An arginine on a loop, set in a surface rich in aspartate and glutamate, marks this site on the target, a pentapeptide repeat-containing protein from an unclassified Frigoribacterium. The binder is a 122-residue nanobody (VHH). All structures and effects on binding are computed, not measured.

Target sequence: MRVERPRWGSAELFDAELRSVHLVGGKIDFLNLRGARLTDVVIEGCTIGELDLGGVQALRVALVDCRIGTLDVTRASLSHTDLRTSDFSRIDGFEGLRGATIDELQLATFAPTMAAHLGLVVG

Starting nanobody: QVQLVESGGGSVQPGGSLRLSCVVSGYTSSVRILGWFRQVPGKGLEWVSGIRVRSGTTYYADSVKGRFTISQDNAKNTVYLQMNSLKPEDTAMYYCAALVLNLERYGSEYYWGKGTQVTVSS

The predicted pose of the binder on its target:
């Protein structure tokens, strides 16, 4: 299923099951996927104020060329999930990104958050 | 499908400069990141620099920051690496790389050039 240029204030899809979905070019204030099961999902070229992936089970998910204000991955289970090319202003529940693929710019951007998560003091 | 051809490598004395070029061809509308990696024989692959194609945002490994500059010419599908103040430690095979969106696999993958040798020695 392909969804083009959605203009959503809030989309409530908690506990949903999404399979083979391509969301393209959207502007969304809040996308609630908390507890959802995602298989073969691409979110491309979207601007999203808050993306809630808390508690999701994800297999083969890509966030491509997205601008995301807050990404919540608290207790997320991510498998074959590709975050490369997207920008994230804030990430909540950072441990939930375990297994995700990031690019080198994201590595540099995420470094302070990773250090804080591990309790490291940078000075 | 995506092809990358590097040029501009060579030998130079410490303190010298070289400019590498990489021409990208094929399915170029799906390219999202262009960058450079390098490898010393017998060592692992080291990331050097990258550019987000759409935003133009550039970023660098700490070891080259301030000495190397990555740039792109979208009209020519070309990425460049200007290397200044070269050191013997910069001696390596330099590879151009492209991160390309692959929607059929719900992700992205890297494509690589064949490399161009840079040698910095007295």
């Amino acid at each position: 299923m392909r969804v083009e240029r959605p203009r959503w204030g809030s989309a409530e899809l908690f506990d949903a099951e999404l399979r083979s979905v391509h969301l393209v070019g959207g502007k969304i204030d809040f996308l609630n996927l908390r507890g959802a099961r995602l298989t073969d999902v691409v979110i491309e070229g979207c601007t999203i104020g808050e993306l809630d992936l808390g508690g999701v089970q994800a297999l083969r998910v890509a966030l491509v060329d997205c601008r995301i204000g807050t990404l919540d991955v608290t207790r997320a289970s991510l498998s074959h999930t590709d975050l490369r090319t997207s920008d994230f202003s804030r990430i909540d529940g950072f441990e939930g990104l375990r297994g995700a693929t990031i690019d080198e710019l994201q590595l540099a951007t995420f470094a302070p958050t990773m250090a804080a998560h591990l309790g490291l003091v940078v000075g | 499908q995506v092809q990358l051809v590097e040029s501009g490598g060579g030998s130079v004395q410490p303190g010298g400069s070289l400019r590498l070029s990489c021409v990208v061809s094929g399915y170029t509308s799906s390219v999202r990141i262009l960058g450079w990696f390098r490898q010393v024989p017998g060592k692992g692959l080291e990331w050097v620099s990258g550019i987000r194609v759409r935003s133009g945002t550039t970023y660098y490994a700490d070891s080259v920051k301030g000495r190397f500059t990555i740039s792109q010419d979208n009209a020519k599908n070309t990425v460049y690496l200007q290397m200044n103040s070269l050191k013997p430690e910069d001696t390596a095979m330099y590879y151009c790389a492209a991160l390309v969106l692959n929607l059929e696999r719900y992700g992205s993958e890297y494509y690589w050039g064949k490399g161009t040798q840079v040698t910095v020695s007295s």

Numbering runs sequentially along each chain and follows no antibody scheme.

Trial 1. Would Y106K give a better binder than the starting design?

Result: No, a far worse one is predicted. In the binder's CDR3, Tyr106 rests against target Asp40, Val42 and Arg60. With lysine, the nanobody cannot be placed reliably. Losing the ring and bringing a positive charge near Arg60 may both contribute.

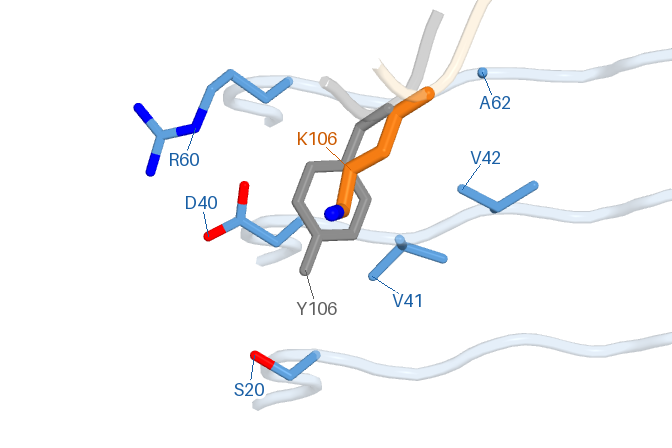
Y106K near target Asp40, Val42 and Arg60, with the old side chain gray, the new one orange and target residues blue. Throughout, dashed lines are the polar contacts of just the one model drawn; some don't hold up in repeat predictions, and the text doesn't count them.

Trial 2. Is binding diminished in the Y110A variant?

Result: Yes, predicted binding is greatly diminished. Tyr110 of CDR3 only grazes target Arg84 and Glu104, yet alanine leaves no dependable model of the complex. Such light contacts do not explain the loss.

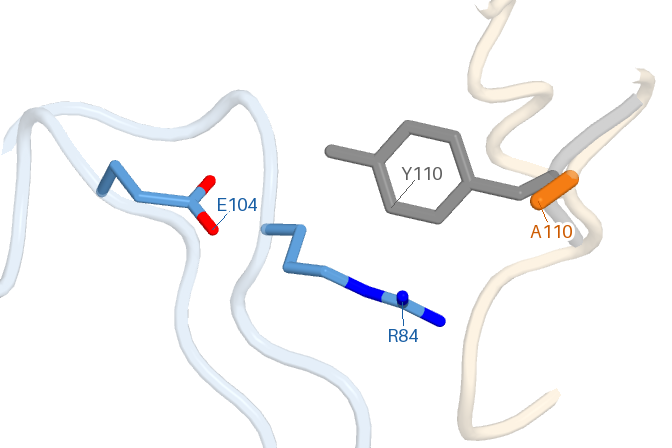
Y110A, laid onto the earlier design's pose, beside target Arg84 and Glu104.

Trial 3. Is I33Q better, worse or the same for binding?

Result: Better, as modelled, and it becomes the running best. Ile33 of CDR1 touches target Thr85 and Asp103, while glutamine keeps only Thr85. A polar amide may suit these acidic surroundings better than a hydrocarbon, though no new bond appears.

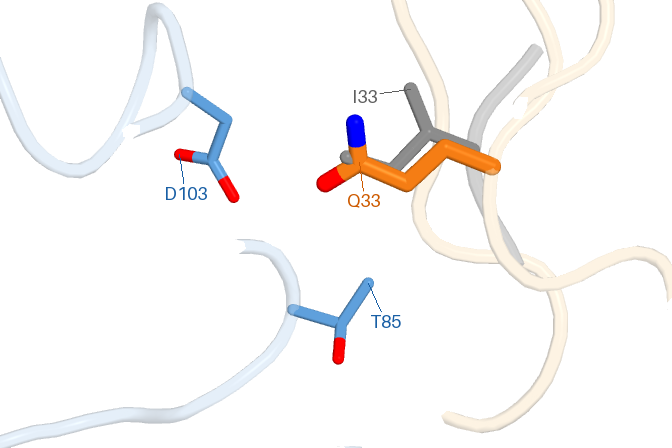
I33Q beside target Thr85 and Asp103.

Trial 4. Is binding enhanced by S108L?

Result: Yes, predicted binding is enhanced, and the replacement joins I33Q in the running best. Ser108 of CDR3 hydrogen-bonds through its backbone to target Asp82 and Arg84. Leucine keeps the bond to Arg84 and packs against Val64, Asp82 and Arg84, probably burying more surface. Elsewhere, binder Leu101 reaches target Glu44, and binder Gln33 leaves Thr85.

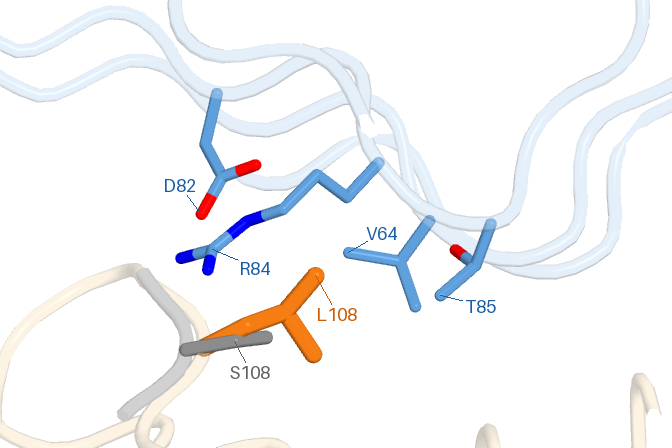
S108L among target Val64, Asp82, Arg84 and Thr85.

Trial 5. Does L108K represent an improvement?

Result: No, a large regression is predicted. Lysine forms a salt bridge with target Asp82 and hydrogen bonds to the backbone of Leu63 and Arg84, but gives up leucine's contact with Val64. Binder Arg32 and Leu101 also lose some packing. The new bonds may not repay the cost of stripping water from a charged group.

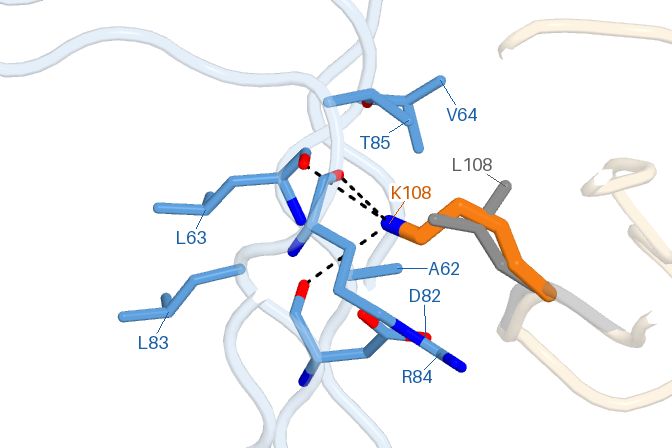
L108K among target Leu63, Val64, Asp82 and Arg84.

Trial 6. Is the Y106F version a better binder than the running best?

Result: No, it is modelled as a poorer binder. Tyrosine here lies against target Asp40 and Val42. Phenylalanine adds Val41, Arg60, Val61 and Ala62, while binder Leu108 trades target Asp82 for Thr85. Wider contact does not help, which suggests that the hydroxyl suits this partly polar patch.

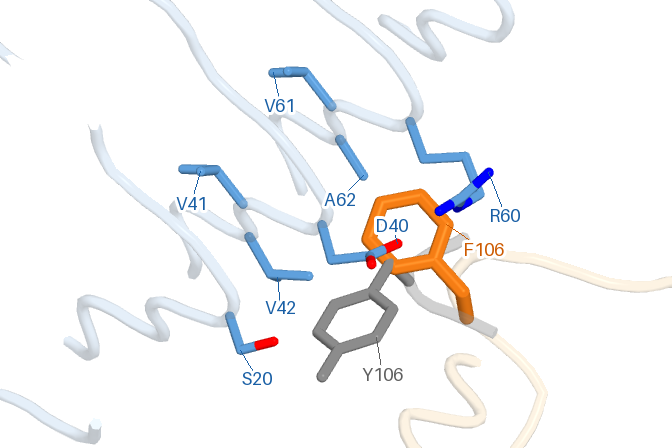
Y106F near target Asp40, Val42, Arg60 and Ala62.

Trial 7. Would R52G give a better binder?

Result: No, a far worse one is expected. Arg52 of CDR2 forms salt bridges with target Asp87 and Asp103 and leans on Thr85 and Leu105. Glycine removes that side chain entirely, and no convincing bound arrangement emerges.

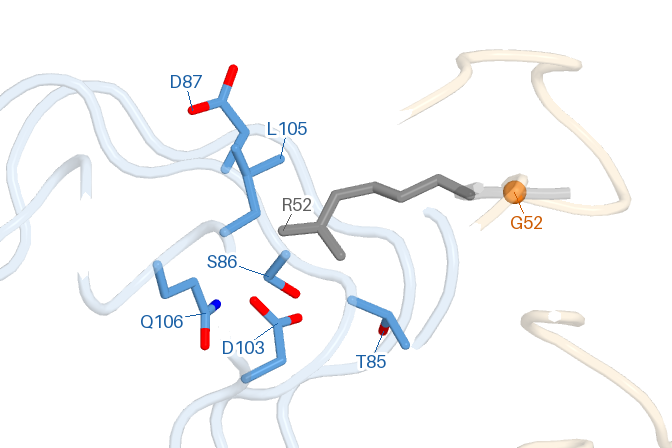
R52G facing target Thr85, Asp87, Asp103 and Leu105.

Trial 8. Is binding diminished in the R52T variant?

Result: Yes, computed binding is sharply diminished. Threonine, short and neutral, replaces neither salt bridge and has no lasting hold on the target. Binder Gln33 picks up target Thr85 and a hydrogen bond to Asp103, but binder Tyr59 loses target Glu104.

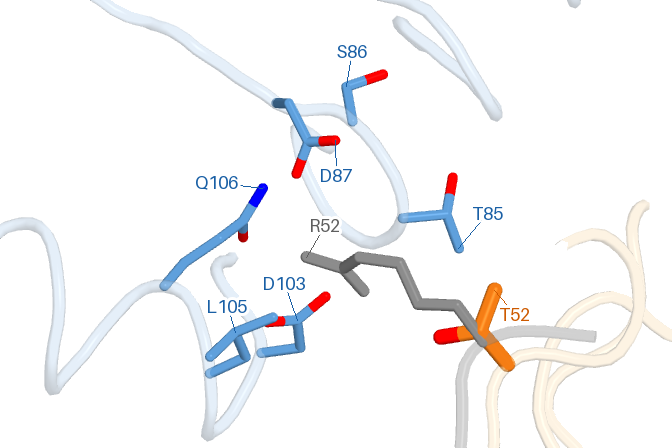
R52T facing target Thr85, Asp87 and Asp103.

Trial 9. Is L99S better, worse or the same as the running best?

Result: Far worse, by prediction. Leu99 of CDR3 lies against target Arg84, which serine scarcely reaches, and binder Arg32 loses target Thr85. Arginine has a hydrocarbon stem, and leucine plausibly gives it useful nonpolar cover.

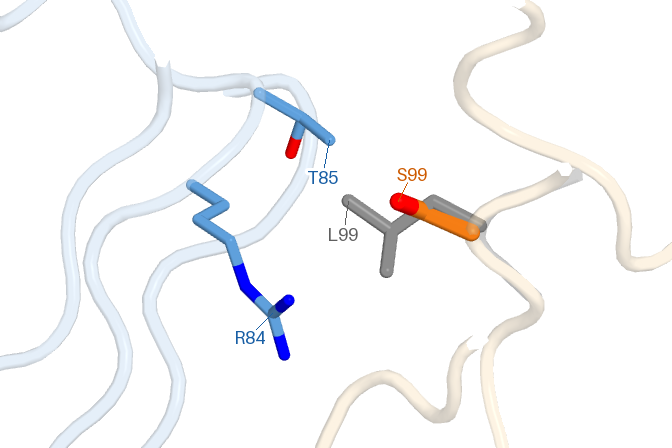
L99S beside target Arg84 and Thr85.

Trial 10. Is binding enhanced by R54H?

Result: No, predicted binding is essentially unaltered. In the running best, Arg54 of CDR2 only brushes target Gly45 and Asp65. Histidine settles against Asp65 without evident benefit, so arginine stays.

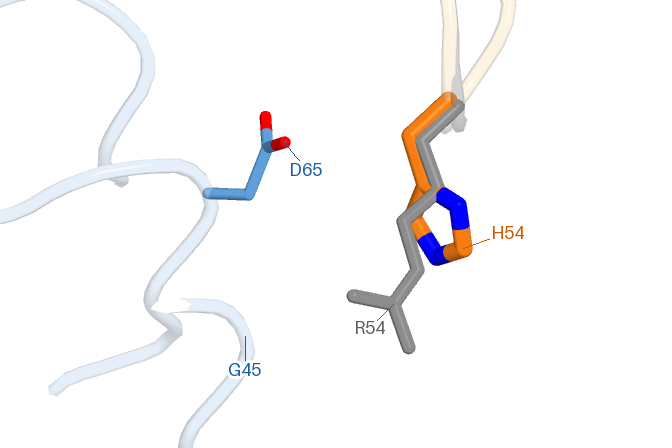
R54H beside target Gly45 and Asp65.

Trial 11. Does R52H represent an improvement?

Result: No, the prediction is a large regression. Histidine retains target Thr85 but loses Leu105 and the salt bridges to Asp87 and Asp103. Binder Tyr59 again parts from target Glu104. Together with glycine and threonine, this suggests that the position needs both reach and a positive charge.

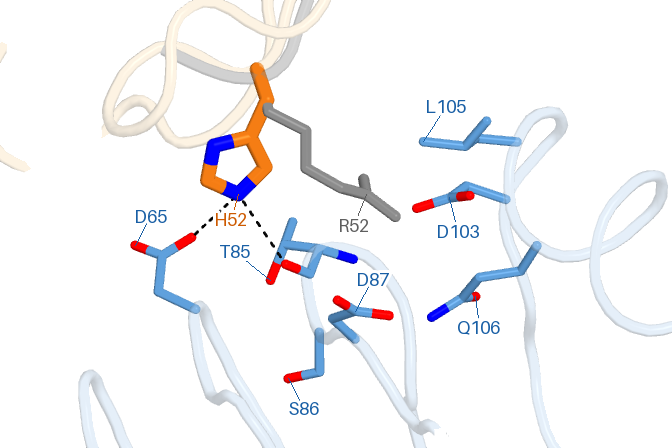
R52H facing target Thr85, Asp87, Asp103 and Leu105.

Trial 12. Is the L99Y version a better binder than the running best?

Result: No, it is predicted to be much poorer. Tyrosine keeps leucine's contact with target Arg84, adds Thr85 and Asp103, and hydrogen-bonds to Glu104. Binder Arg54 gains a salt bridge to target Asp65, but binder Tyr59 and Leu101 lose Glu104 and Val64, respectively. Where serine seems too small, tyrosine may be bulky enough to unsettle the surrounding fit.

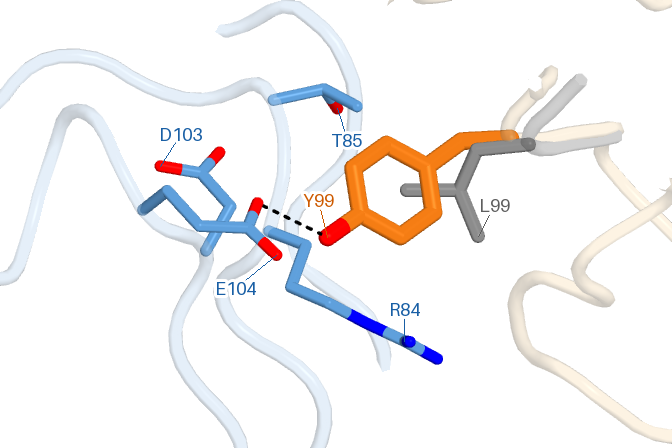
L99Y among target Arg84, Thr85, Asp103 and Glu104.

Trial 13. Would Y110V give a better binder?

Result: No, an equivalent one is predicted, and tyrosine stays. Both side chains merely skim target Arg84. Binder Tyr106 gains target Ser20, while binder Arg32 loses Thr85. The ring at position 110 appears dispensable here, although alanine fares badly in the starting design.

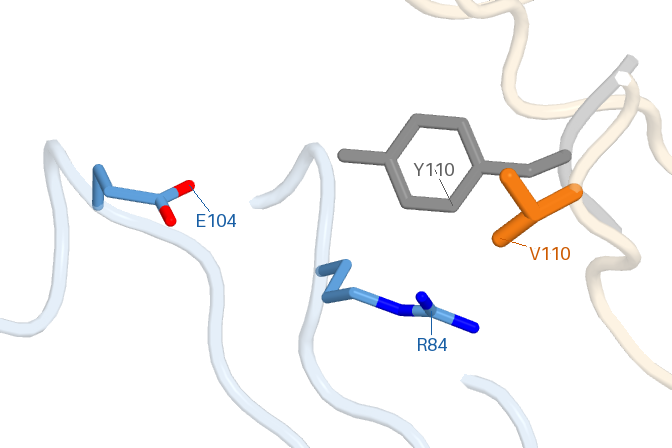
Y110V beside target Arg84 and Glu104.

Trial 14. Is binding diminished in the R54N variant?

Result: No, modelled binding is about the same, and the running best stands. Asparagine touches and hydrogen-bonds to target Asp65, which arginine hardly engages. The new bond may simply replace one with water.

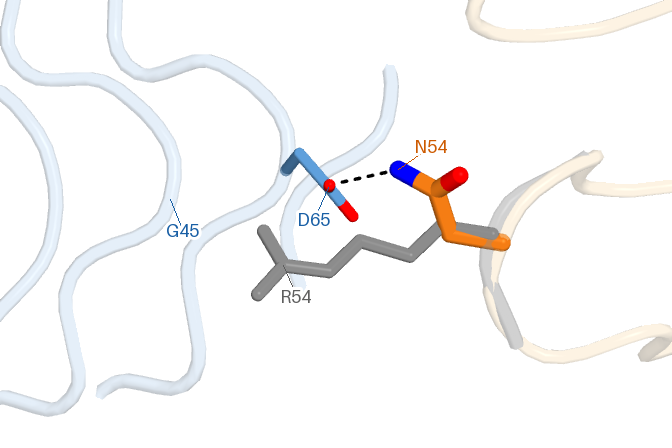
R54N beside target Gly45 and Asp65.

Trial 15. Is Y110D better, worse or the same as the running best?

Result: Better, as computed, and the replacement is kept. Aspartate turns tyrosine's glancing contact with target Arg84 into a salt bridge. Binder Tyr106 gains target Ser20, binder Arg32 loses Val64 and Thr85, and binder Leu108 loses its backbone bond to Arg84. The Ser20 contact also appears with valine, without a gain, so charge pairing is the likelier explanation.

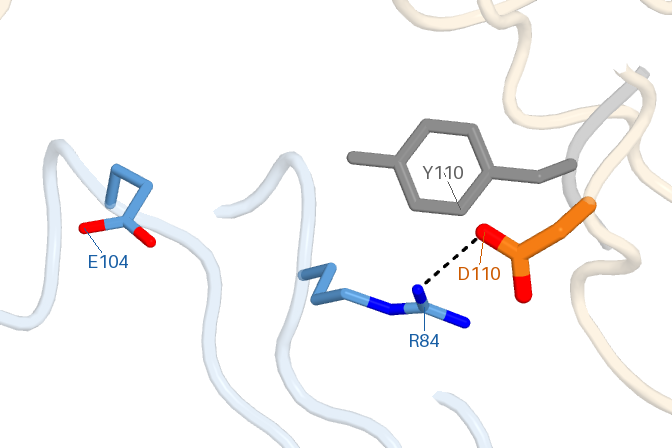
Y110D beside target Arg84 and Glu104.

The overall best design carries I33Q, S108L and Y110D. It is predicted to bind far better than the start, and its interface is modelled with confidence.

Final nanobody: QVQLVESGGGSVQPGGSLRLSCVVSGYTSSVRQLGWFRQVPGKGLEWVSGIRVRSGTTYYADSVKGRFTISQDNAKNTVYLQMNSLKPEDTAMYYCAALVLNLERYGLEDYWGKGTQVTVSS

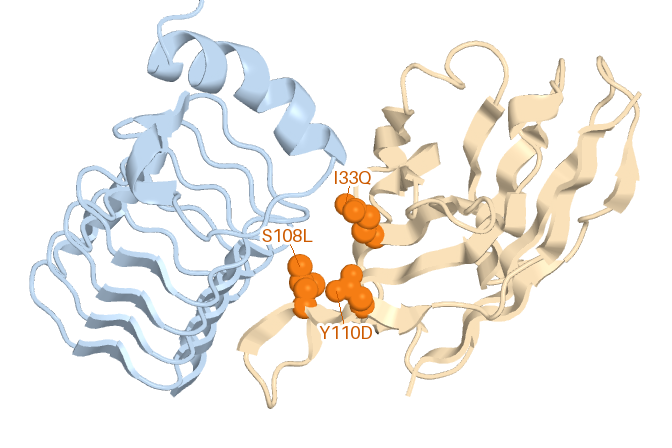
The whole final complex, with the target pale blue, the binder pale orange and the side chains of I33Q, S108L and Y110D as orange spheres.

The predictions favor a binder that surrounds target Arg84 with both packing and opposite charge: leucine at binder positions 99 and 108, the latter also covering target Val64, and aspartate at 110. They also favor arginine at 52, bridging target Asp87 and Asp103, and tyrosine at 106, over target Asp40 and Val42. Glutamine is preferred to isoleucine at 33, though it ends up without a steady contact, and position 54 accepts arginine, histidine or asparagine.

Untested binder residues complete the modelled interface. Arg32 pairs with target Glu44 and Asp65, Trp47 and Tyr59 meet the helix at Glu104, and Leu101 and Leu103 cover the strands at Val64 and Val42.

The predictions argue against shortening binder Arg52, placing lysine at 106 or 108, removing the hydroxyl of Tyr106, using serine or tyrosine at 99, and using alanine at 110. They favor side chains of fitting size and charge over those that simply touch more of the target.